# Fitting a nanobody to an acidic surface on a DUF1828 protein

A protein surface that mixes carboxylates with exposed hydrocarbon poses an awkward problem. Covering its nonpolar patches displaces water, but any charges buried along the way need new partners. The DUF1828 domain-containing protein from Ligilactobacillus agilis presented just such a site, with acidic loops beside nonpolar side chains on strands and helices.

The target sequence: MQTNLISNVMPIDNDSVVITSIAVDYLHDSIEIFKNKDGVLSDDGYTFNNLVNLLDFAKSWDNDEIERVCSRYGCTFNGDTSELICESGNIVYFIQCLTAVEAHVSALANFRVFSSVDKELSSLIDTLDNSQN

The starting binder, a nanobody: EVQLVESGGGLVQAGESLRLSCAASGSISYIRQMGWYRQPPGKQREGVAAIGRQGNAIYAESVKGRFAISKANAKNTVYLQMNSLRPEDTAVYYCKVYLPGKRYWGQGTQVTVSS

In silico complex, binder last:
Amino acid sequence: MQTNLISNVMPIDNDSVVITSIAVDYLHDSIEIFKNKDGVLSDDGYTFNNLVNLLDFAKSWDNDEIERVCSRYGCTFNGDTSELICESGNIVYFIQCLTAVEAHVSALANFRVFSSVDKELSSLIDTLDNSQN
Amino acid sequence: EVQLVESGGGLVQAGESLRLSCAASGSISYIRQMGWYRQPPGKQREGVAAIGRQGNAIYAESVKGRFAISKANAKNTVYLQMNSLRPEDTAVYYCKVYLPGKRYWGQGTQVTVSS
């Protein structure tokens, strides 16, 4: 099972490795996990960078809510480093955690978009009804 | 360590195009992401576009459909094609290279869009 989930392991400087999975993130890149010598897993702040800094989902990112999402998988969020962290070293739980964080943030961001479109559509429909009267 | 050399900025008129490039050199074992950020006058730095190891691109909503990011892996170089430029695209554009545990920034290149 786990050999099918992991496609590559590459050593980097110091006693750490990068683990590449077959699972993909919100942007369809392979999920890559940083593992230190103590077996602690981290995303190196990649999820925060992509969702907050690049996709501008900052309004949908609440550190307390992210911590609550992470806790379901035995993981944490470090607000100082912007890292998602799994101290147990459980790769499956950590991939589930990363995926859950992305789903949480993107769903809230998409809700804002849908609410705006819905208001515009409702206004247009009202205008058309009045014109036809 | 890692050095980033940005080029391609300048002064153009609204509606014109520019192409930025950023070449990374030095001790490079693994690049997780390459991207472009910009700092408009008097504003905070904001993300513009990024491209991951597998070639999937991310764009800020304000530039979708107008900007295209690409890379040349053999040269560790990222490009930003900026079409249909608008005065609000005026900013210092910074290249960023994301390595495990390390982030490198370019010196910035000025893009000015008049009229």

All structures and outcomes here were computed predictions, not laboratory measurements. Residues are numbered sequentially along each chain, not by an antibody scheme.

Variant 1. With Ile58Leu in CDR2, predicted association was on par with the starting design. Either side chain rested against the target's Leu27, Leu54 and Leu55, suggesting that this nonpolar patch accepted both shapes. The mutation was not kept.

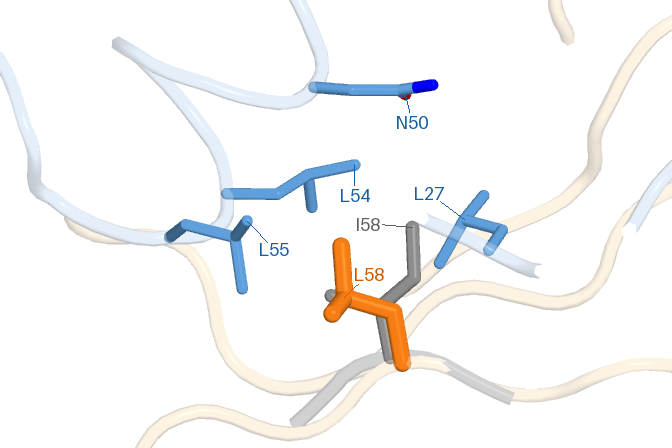
Ile58Leu near the target's Leu27, Leu54 and Leu55, with the old side chain gray, the new one orange and target residues blue. Throughout, dashed lines are the polar contacts of just the one model drawn; the description keeps to bonds found in a majority of the models.

Variant 2. Introduced into CDR3, Tyr98Val had essentially no effect on predicted binding. Tyrosine had hydrogen-bonded to the target's backbone at Asp44 and Tyr46 and leaned on its Tyr46 and Asn49, while valine made no lasting contact. The ring was apparently dispensable here, though the starting design stayed in place.

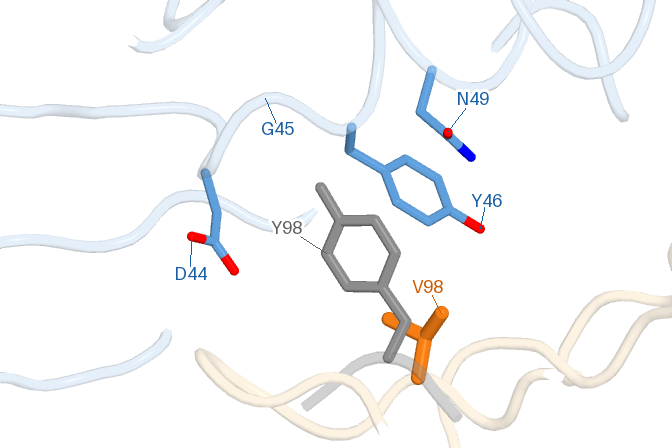
Tyr98Val beside the target's Asp44, Tyr46 and Asn49.

Variant 3. With Tyr30Gly/Pro100Gly, the binder was predicted to bind far more loosely and could not be placed reliably. In CDR1, Tyr30 had touched the target's Met10 and hydrogen-bonded to its Glu32; in CDR3, Pro100 had covered the target's Ile12, Val18 and Phe34. Lost nonpolar surface and floppier loops could both have contributed.

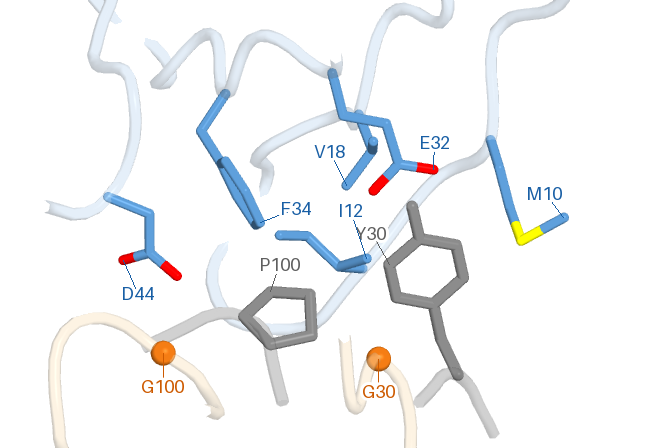
Tyr30Gly/Pro100Gly with the target's Met10, Ile12, Val18, Glu32 and Phe34.

Variant 4. For Leu99Ala in CDR3, modelled association was favored over the starting design, making this the best design so far. Both residues only grazed the target's Asp44, so the contacts did not explain the gain.

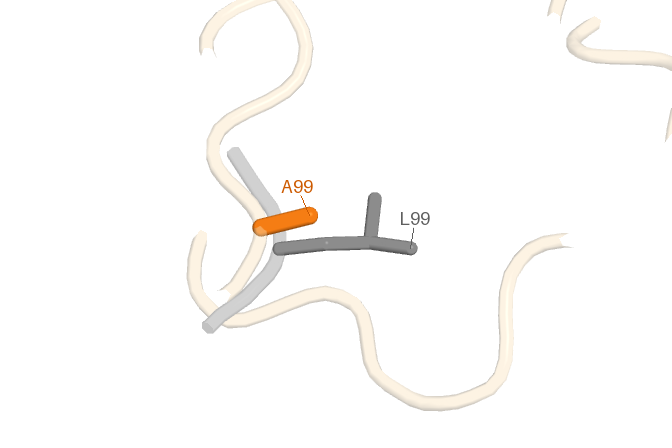
Leu99Ala, with no target residue close enough to be drawn.

Variant 5. Arg103Tyr in CDR3 severely impaired predicted binding. Arginine had formed a salt bridge with the target's Asp44 and a hydrogen bond to that residue's backbone. Neutral tyrosine merely brushed the area, suggesting that the charge pairing mattered greatly.

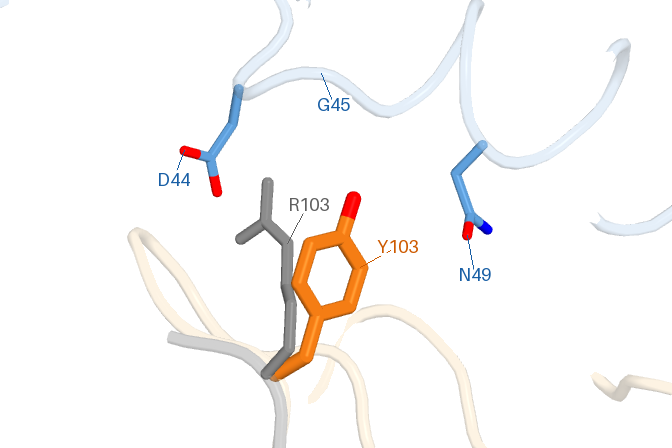
Arg103Tyr near the target's Asp44, Gly45 and Asn49.

Variant 6. Carrying Gln54Thr/Arg103Met, the binder was expected to hold the target much more loosely. In CDR2, threonine lost glutamine's hydrogen bond to the target's Ser30, while methionine gave up the bonds to its Asp44. The binder's Ile58 also left the target's Leu55. Losing the arginine again was a plausible cause, although the mutations were not separated.

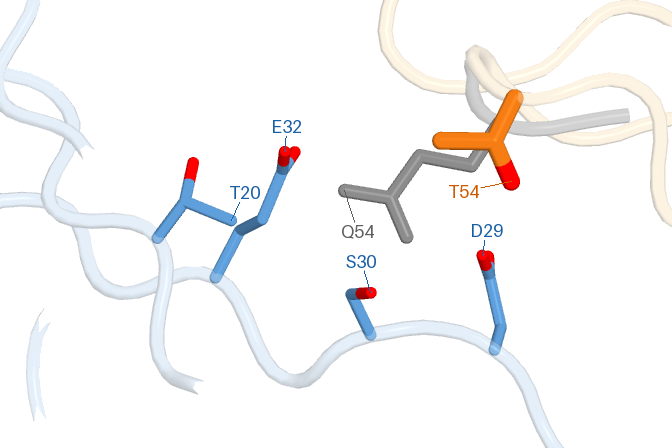
Gln54Thr near the target's Asp29 and Ser30.

Variant 7. With Arg32Trp in CDR1, predicted association was disfavored relative to the best design so far. Tryptophan still touched the target's Glu32 and Tyr46 and reached its Val18, Asp43 and Asp44, but a hydrogen bond replaced the salt bridge to Glu32. Broader contact apparently could not make up for the missing charge.

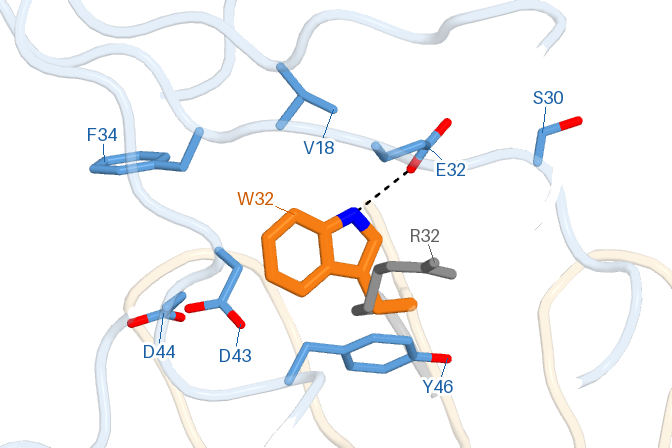
Arg32Trp among the target's Val18, Glu32, Asp43, Asp44 and Tyr46.

Variant 8. Tyr30Leu/Ile58Pro sharply weakened modelled binding. Tyr30 had by now spread across the target's Met10, Ile12, Val18 and Phe34 while hydrogen-bonding to Glu32; leucine retained only Met10. Pro58 kept the target's Leu27 but lost its Asn50, Leu54 and Leu55, and may have distorted the binder's backbone. Either mutation could have been responsible.

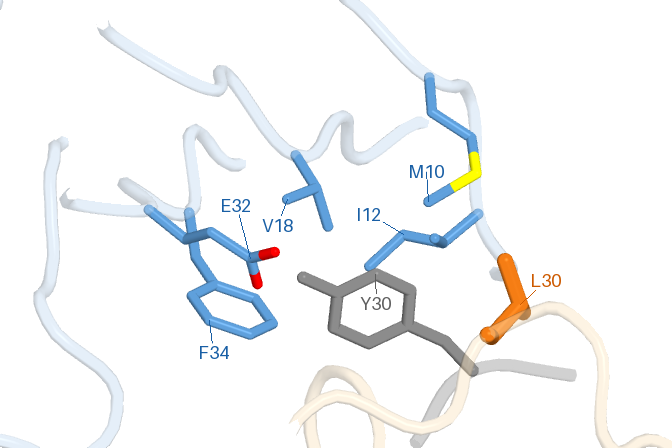
Tyr30Leu with the target's Met10, Ile12, Val18, Glu32 and Phe34.

Variant 9. With Tyr98Trp, the binder was predicted to bind about as before, and the mutation was set aside. Tryptophan lay against the target's Gly45, Tyr46 and Asn49, trading tyrosine's bonds to the target backbone for a hydrogen bond to Asp44. The binder's Gln33 lost its bond to the target's Asn49, so the changes may have balanced out.

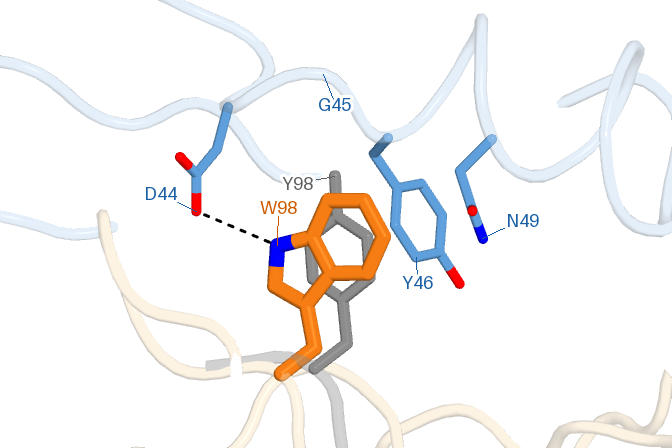
Tyr98Trp against the target's Asp44, Gly45, Tyr46 and Asn49.

Variant 10. For Gln54Glu/Ile58Ser, computed association was favored, and this became the best design so far. Glutamate kept the hydrogen bond to the target's Ser30 and added another to its backbone, despite sitting near the like-charged Asp29. Serine retained only Leu27 of the target's leucine patch. Elsewhere, the binder's Tyr30 and Asn56 settled against the target's Glu32 and His28, respectively. These gains may have outweighed the costs, but neither mutation could be credited alone.

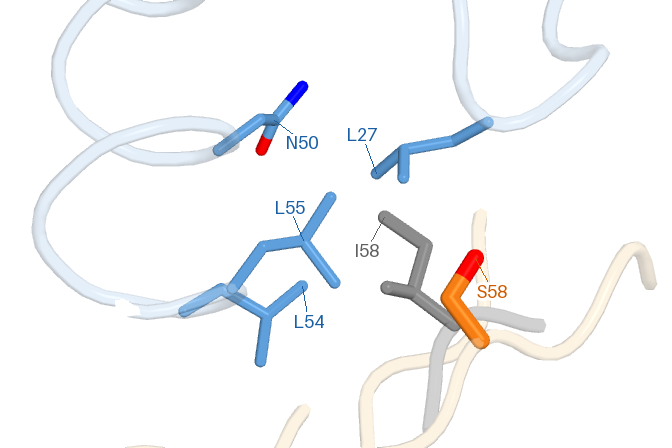
Ile58Ser facing the target's Leu27, Asn50, Leu54 and Leu55.

Variant 11. Ala57Thr/Gly101Arg left predicted binding about the same and was not kept. The binder's position 57 made no persistent contact either way, and Arg101 simply preserved glycine's backbone hydrogen bond to the target's Asp44, without forming a salt bridge. The binder's Ser58 slipped off the target's Leu27.

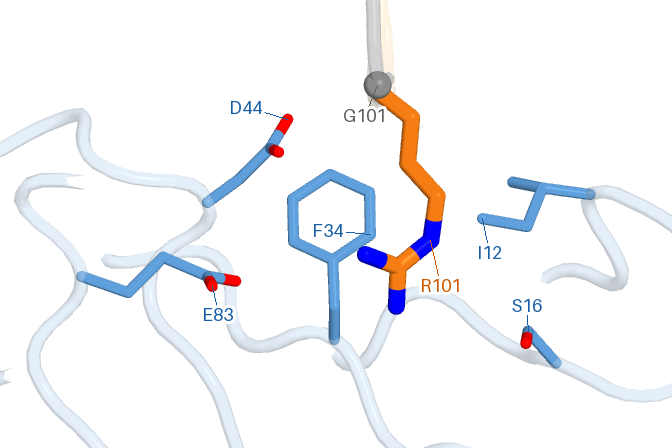
Gly101Arg near the target's Phe34, Asp44 and Glu83.

Variant 12. Given Gly52Ile/Tyr59Phe/Tyr98Leu/Arg103Phe, the binder was expected to bind far more loosely, and no dependable binding arrangement emerged. Its Gly52 and Tyr59 had hardly met the target, whereas Tyr98 and Arg103 had bonded to the target's Asp44 loop. Removing Arg103 was the likeliest culprit, given variant 5, though the other mutations may have contributed.

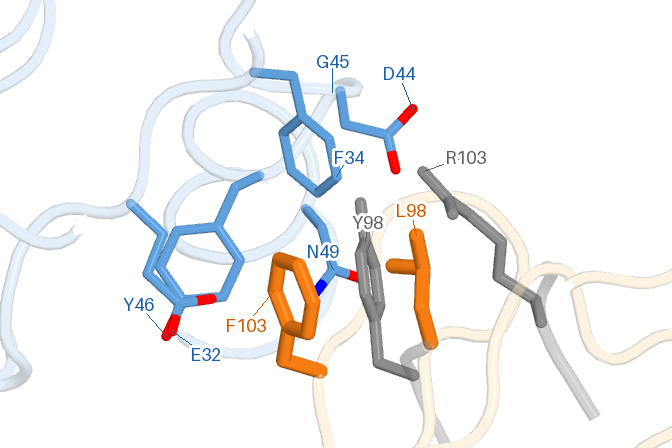
Tyr98Leu/Arg103Phe with the target's Asp44, Gly45, Tyr46 and Asn49.

Variant 13. With Gly52Thr/Ser58Leu/Tyr98Trp/Gly101Arg, predicted association was favored over variant 10, and all four mutations were carried forward. Thr52 hydrogen-bonded to the target's Asp29, which glycine had only skimmed. Leu58 restored contact with the target's Asn50, Leu54 and Leu55, and Trp98 sat as it had in variant 9. This time Arg101 formed salt bridges with the target's Asp44 and Glu83 and lay against its Phe34. Since Trp98 and Arg101 had each appeared in neutral variants, the gain may have come from the CDR2 mutations or from the combination.

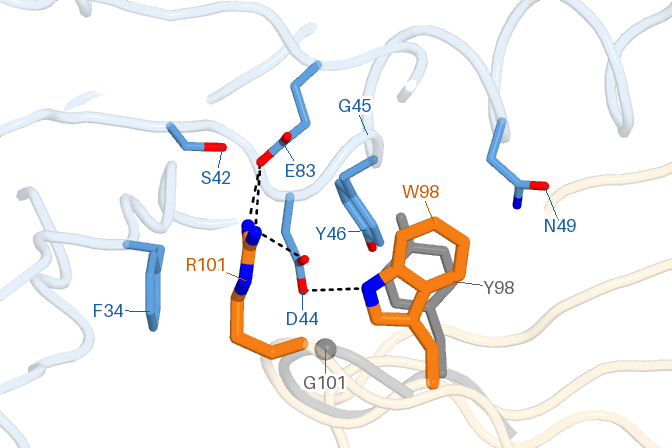
Tyr98Trp/Gly101Arg with the target's Phe34, Asp44, Tyr46, Asn49 and Glu83.

Variant 14. Gln33Met/Asn56His greatly impaired modelled binding. In CDR1, methionine kept contact with the target's Tyr46 and reached its Leu54, but lost glutamine's hydrogen bond to Asn50. In CDR2, histidine still bonded to the target's Asp29 but gave up asparagine's bond to the Leu27 backbone. Framework contacts with the target's helix were also lost, suggesting a wider disturbance.

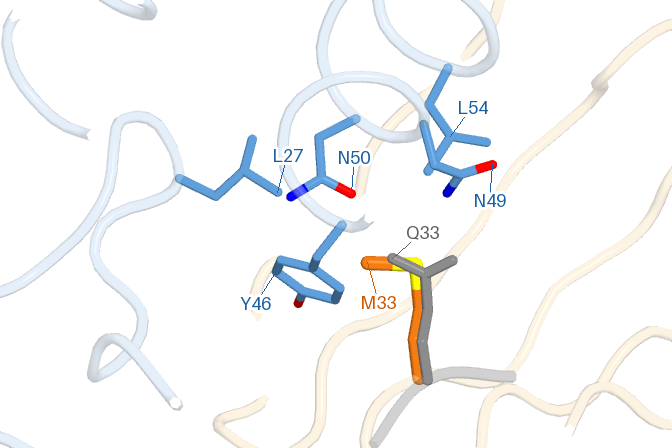
Gln33Met near the target's Tyr46, Asn50 and Leu54.

Variant 15. With Arg32Tyr/Lys96Ala/Trp98Leu/Pro100Met, the predicted grip on the target became much looser. Tyr32 hydrogen-bonded to the target's Asp44 instead of pairing with its Glu32, and Ala96 lost lysine's bond to the target's Asn49. Leu98 touched only that asparagine, while Met100 exchanged the target's Val18 for Phe34 and Asp44. Removing two positive charges probably suited this acidic site poorly, but no single cause was isolated.

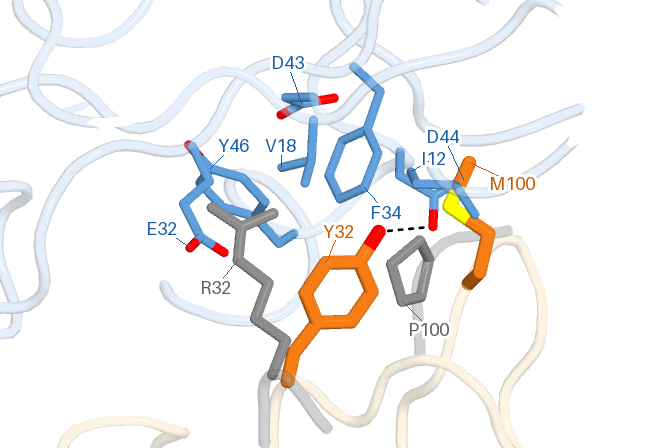
Arg32Tyr/Pro100Met among the target's Ile12, Val18, Glu32, Phe34 and Asp44.

Variant 16. For Gln33Met alone, computed association was strongly disfavored relative to the best design so far. Methionine again gained the target's Leu54 at the expense of the Asn50 hydrogen bond. The binder's Gly47, Lys96 and Trp98 also lost their bonds to the target's Asn53, Asn49 and Asp44, respectively. Glutamine's amide seemed to support a wider polar network, and its loss could have been enough to explain variant 14.

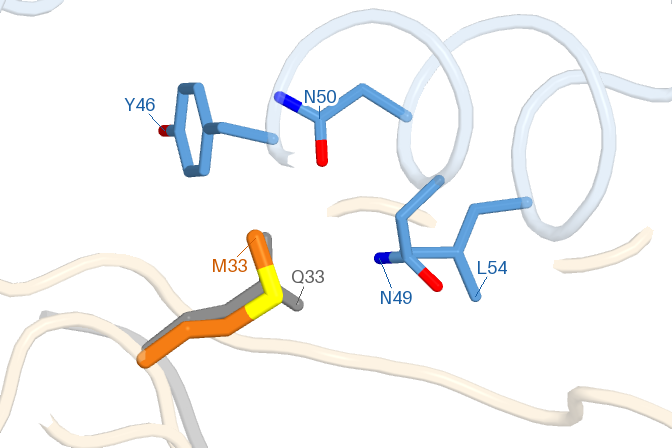
Gln33Met with the target's Tyr46, Asn49, Asn50 and Leu54.

Variant 17. Thr52Tyr/Leu58Thr markedly reduced predicted binding. Tyr52 lay against the target's Leu27 and Asp29 without threonine's hydrogen bond, and Thr58 touched only the target's Leu54. The binder's Glu54 also lost its bond to the target's Ser30 backbone. Because a small residue at 58 had been tolerated in variant 10, the bulky ring at 52 was the more likely, though unproven, cause.

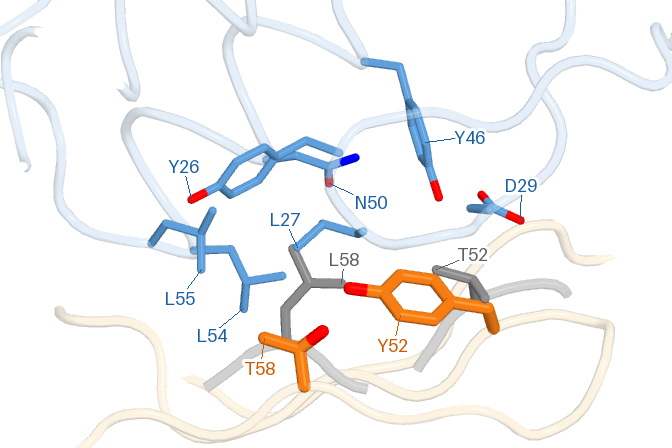
Thr52Tyr/Leu58Thr near the target's Leu27, Asp29, Leu54 and Leu55.

The best design overall was variant 13, which carried Gly52Thr/Gln54Glu/Ile58Leu/Tyr98Trp/Leu99Ala/Gly101Arg. Its interface was modelled with confidence, and its predicted binding was far better than the starting design's.

The final sequence: EVQLVESGGGLVQAGESLRLSCAASGSISYIRQMGWYRQPPGKQREGVAAITREGNALYAESVKGRFAISKANAKNTVYLQMNSLRPEDTAVYYCKVWAPRKRYWGQGTQVTVSS

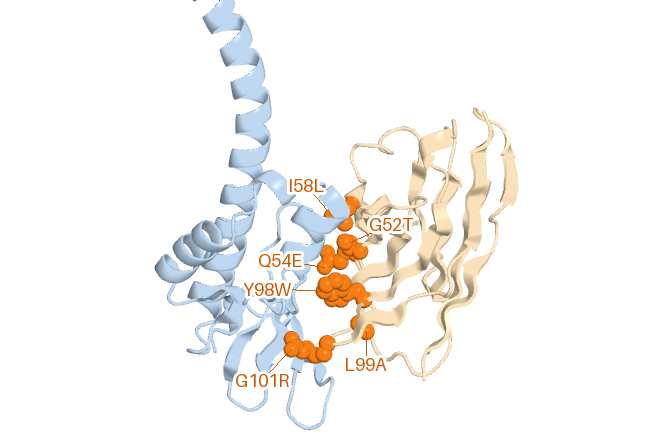
The final complex, with the target pale blue, the binder pale orange and side chains that differ from the start shown as orange spheres.

For this target, the predictions most clearly favored a binder with arginine at 103 to pair with the target's Asp44, arginine at 32 for its Glu32, and glutamine at 33 for its Asn50. Replacing any of these alone weakened predicted binding, even when the newcomer touched more of the surface. Alanine was also preferred to leucine at 99, for no evident contact-based reason.

Support for the rest came mostly from combined mutations. The favored binder placed Tyr30 and Pro100 over the target's nonpolar residues around Met10, Ile12 and Val18, Lys96 beside its Asn49, and Arg101 between its Asp44 and Glu83. It met the target's Asp29 and Ser30 with hydrogen-bonding side chains: Thr52, Glu54 and Asn56. The binder's positions 58 and 98 were more forgiving, with leucine and tryptophan serving well. Overall, the predictions favored keeping charged and amide partners for the target's polar groups, and avoiding hydrophobic replacements for them, bulky residues at 52, or paired glycines at 30 and 100.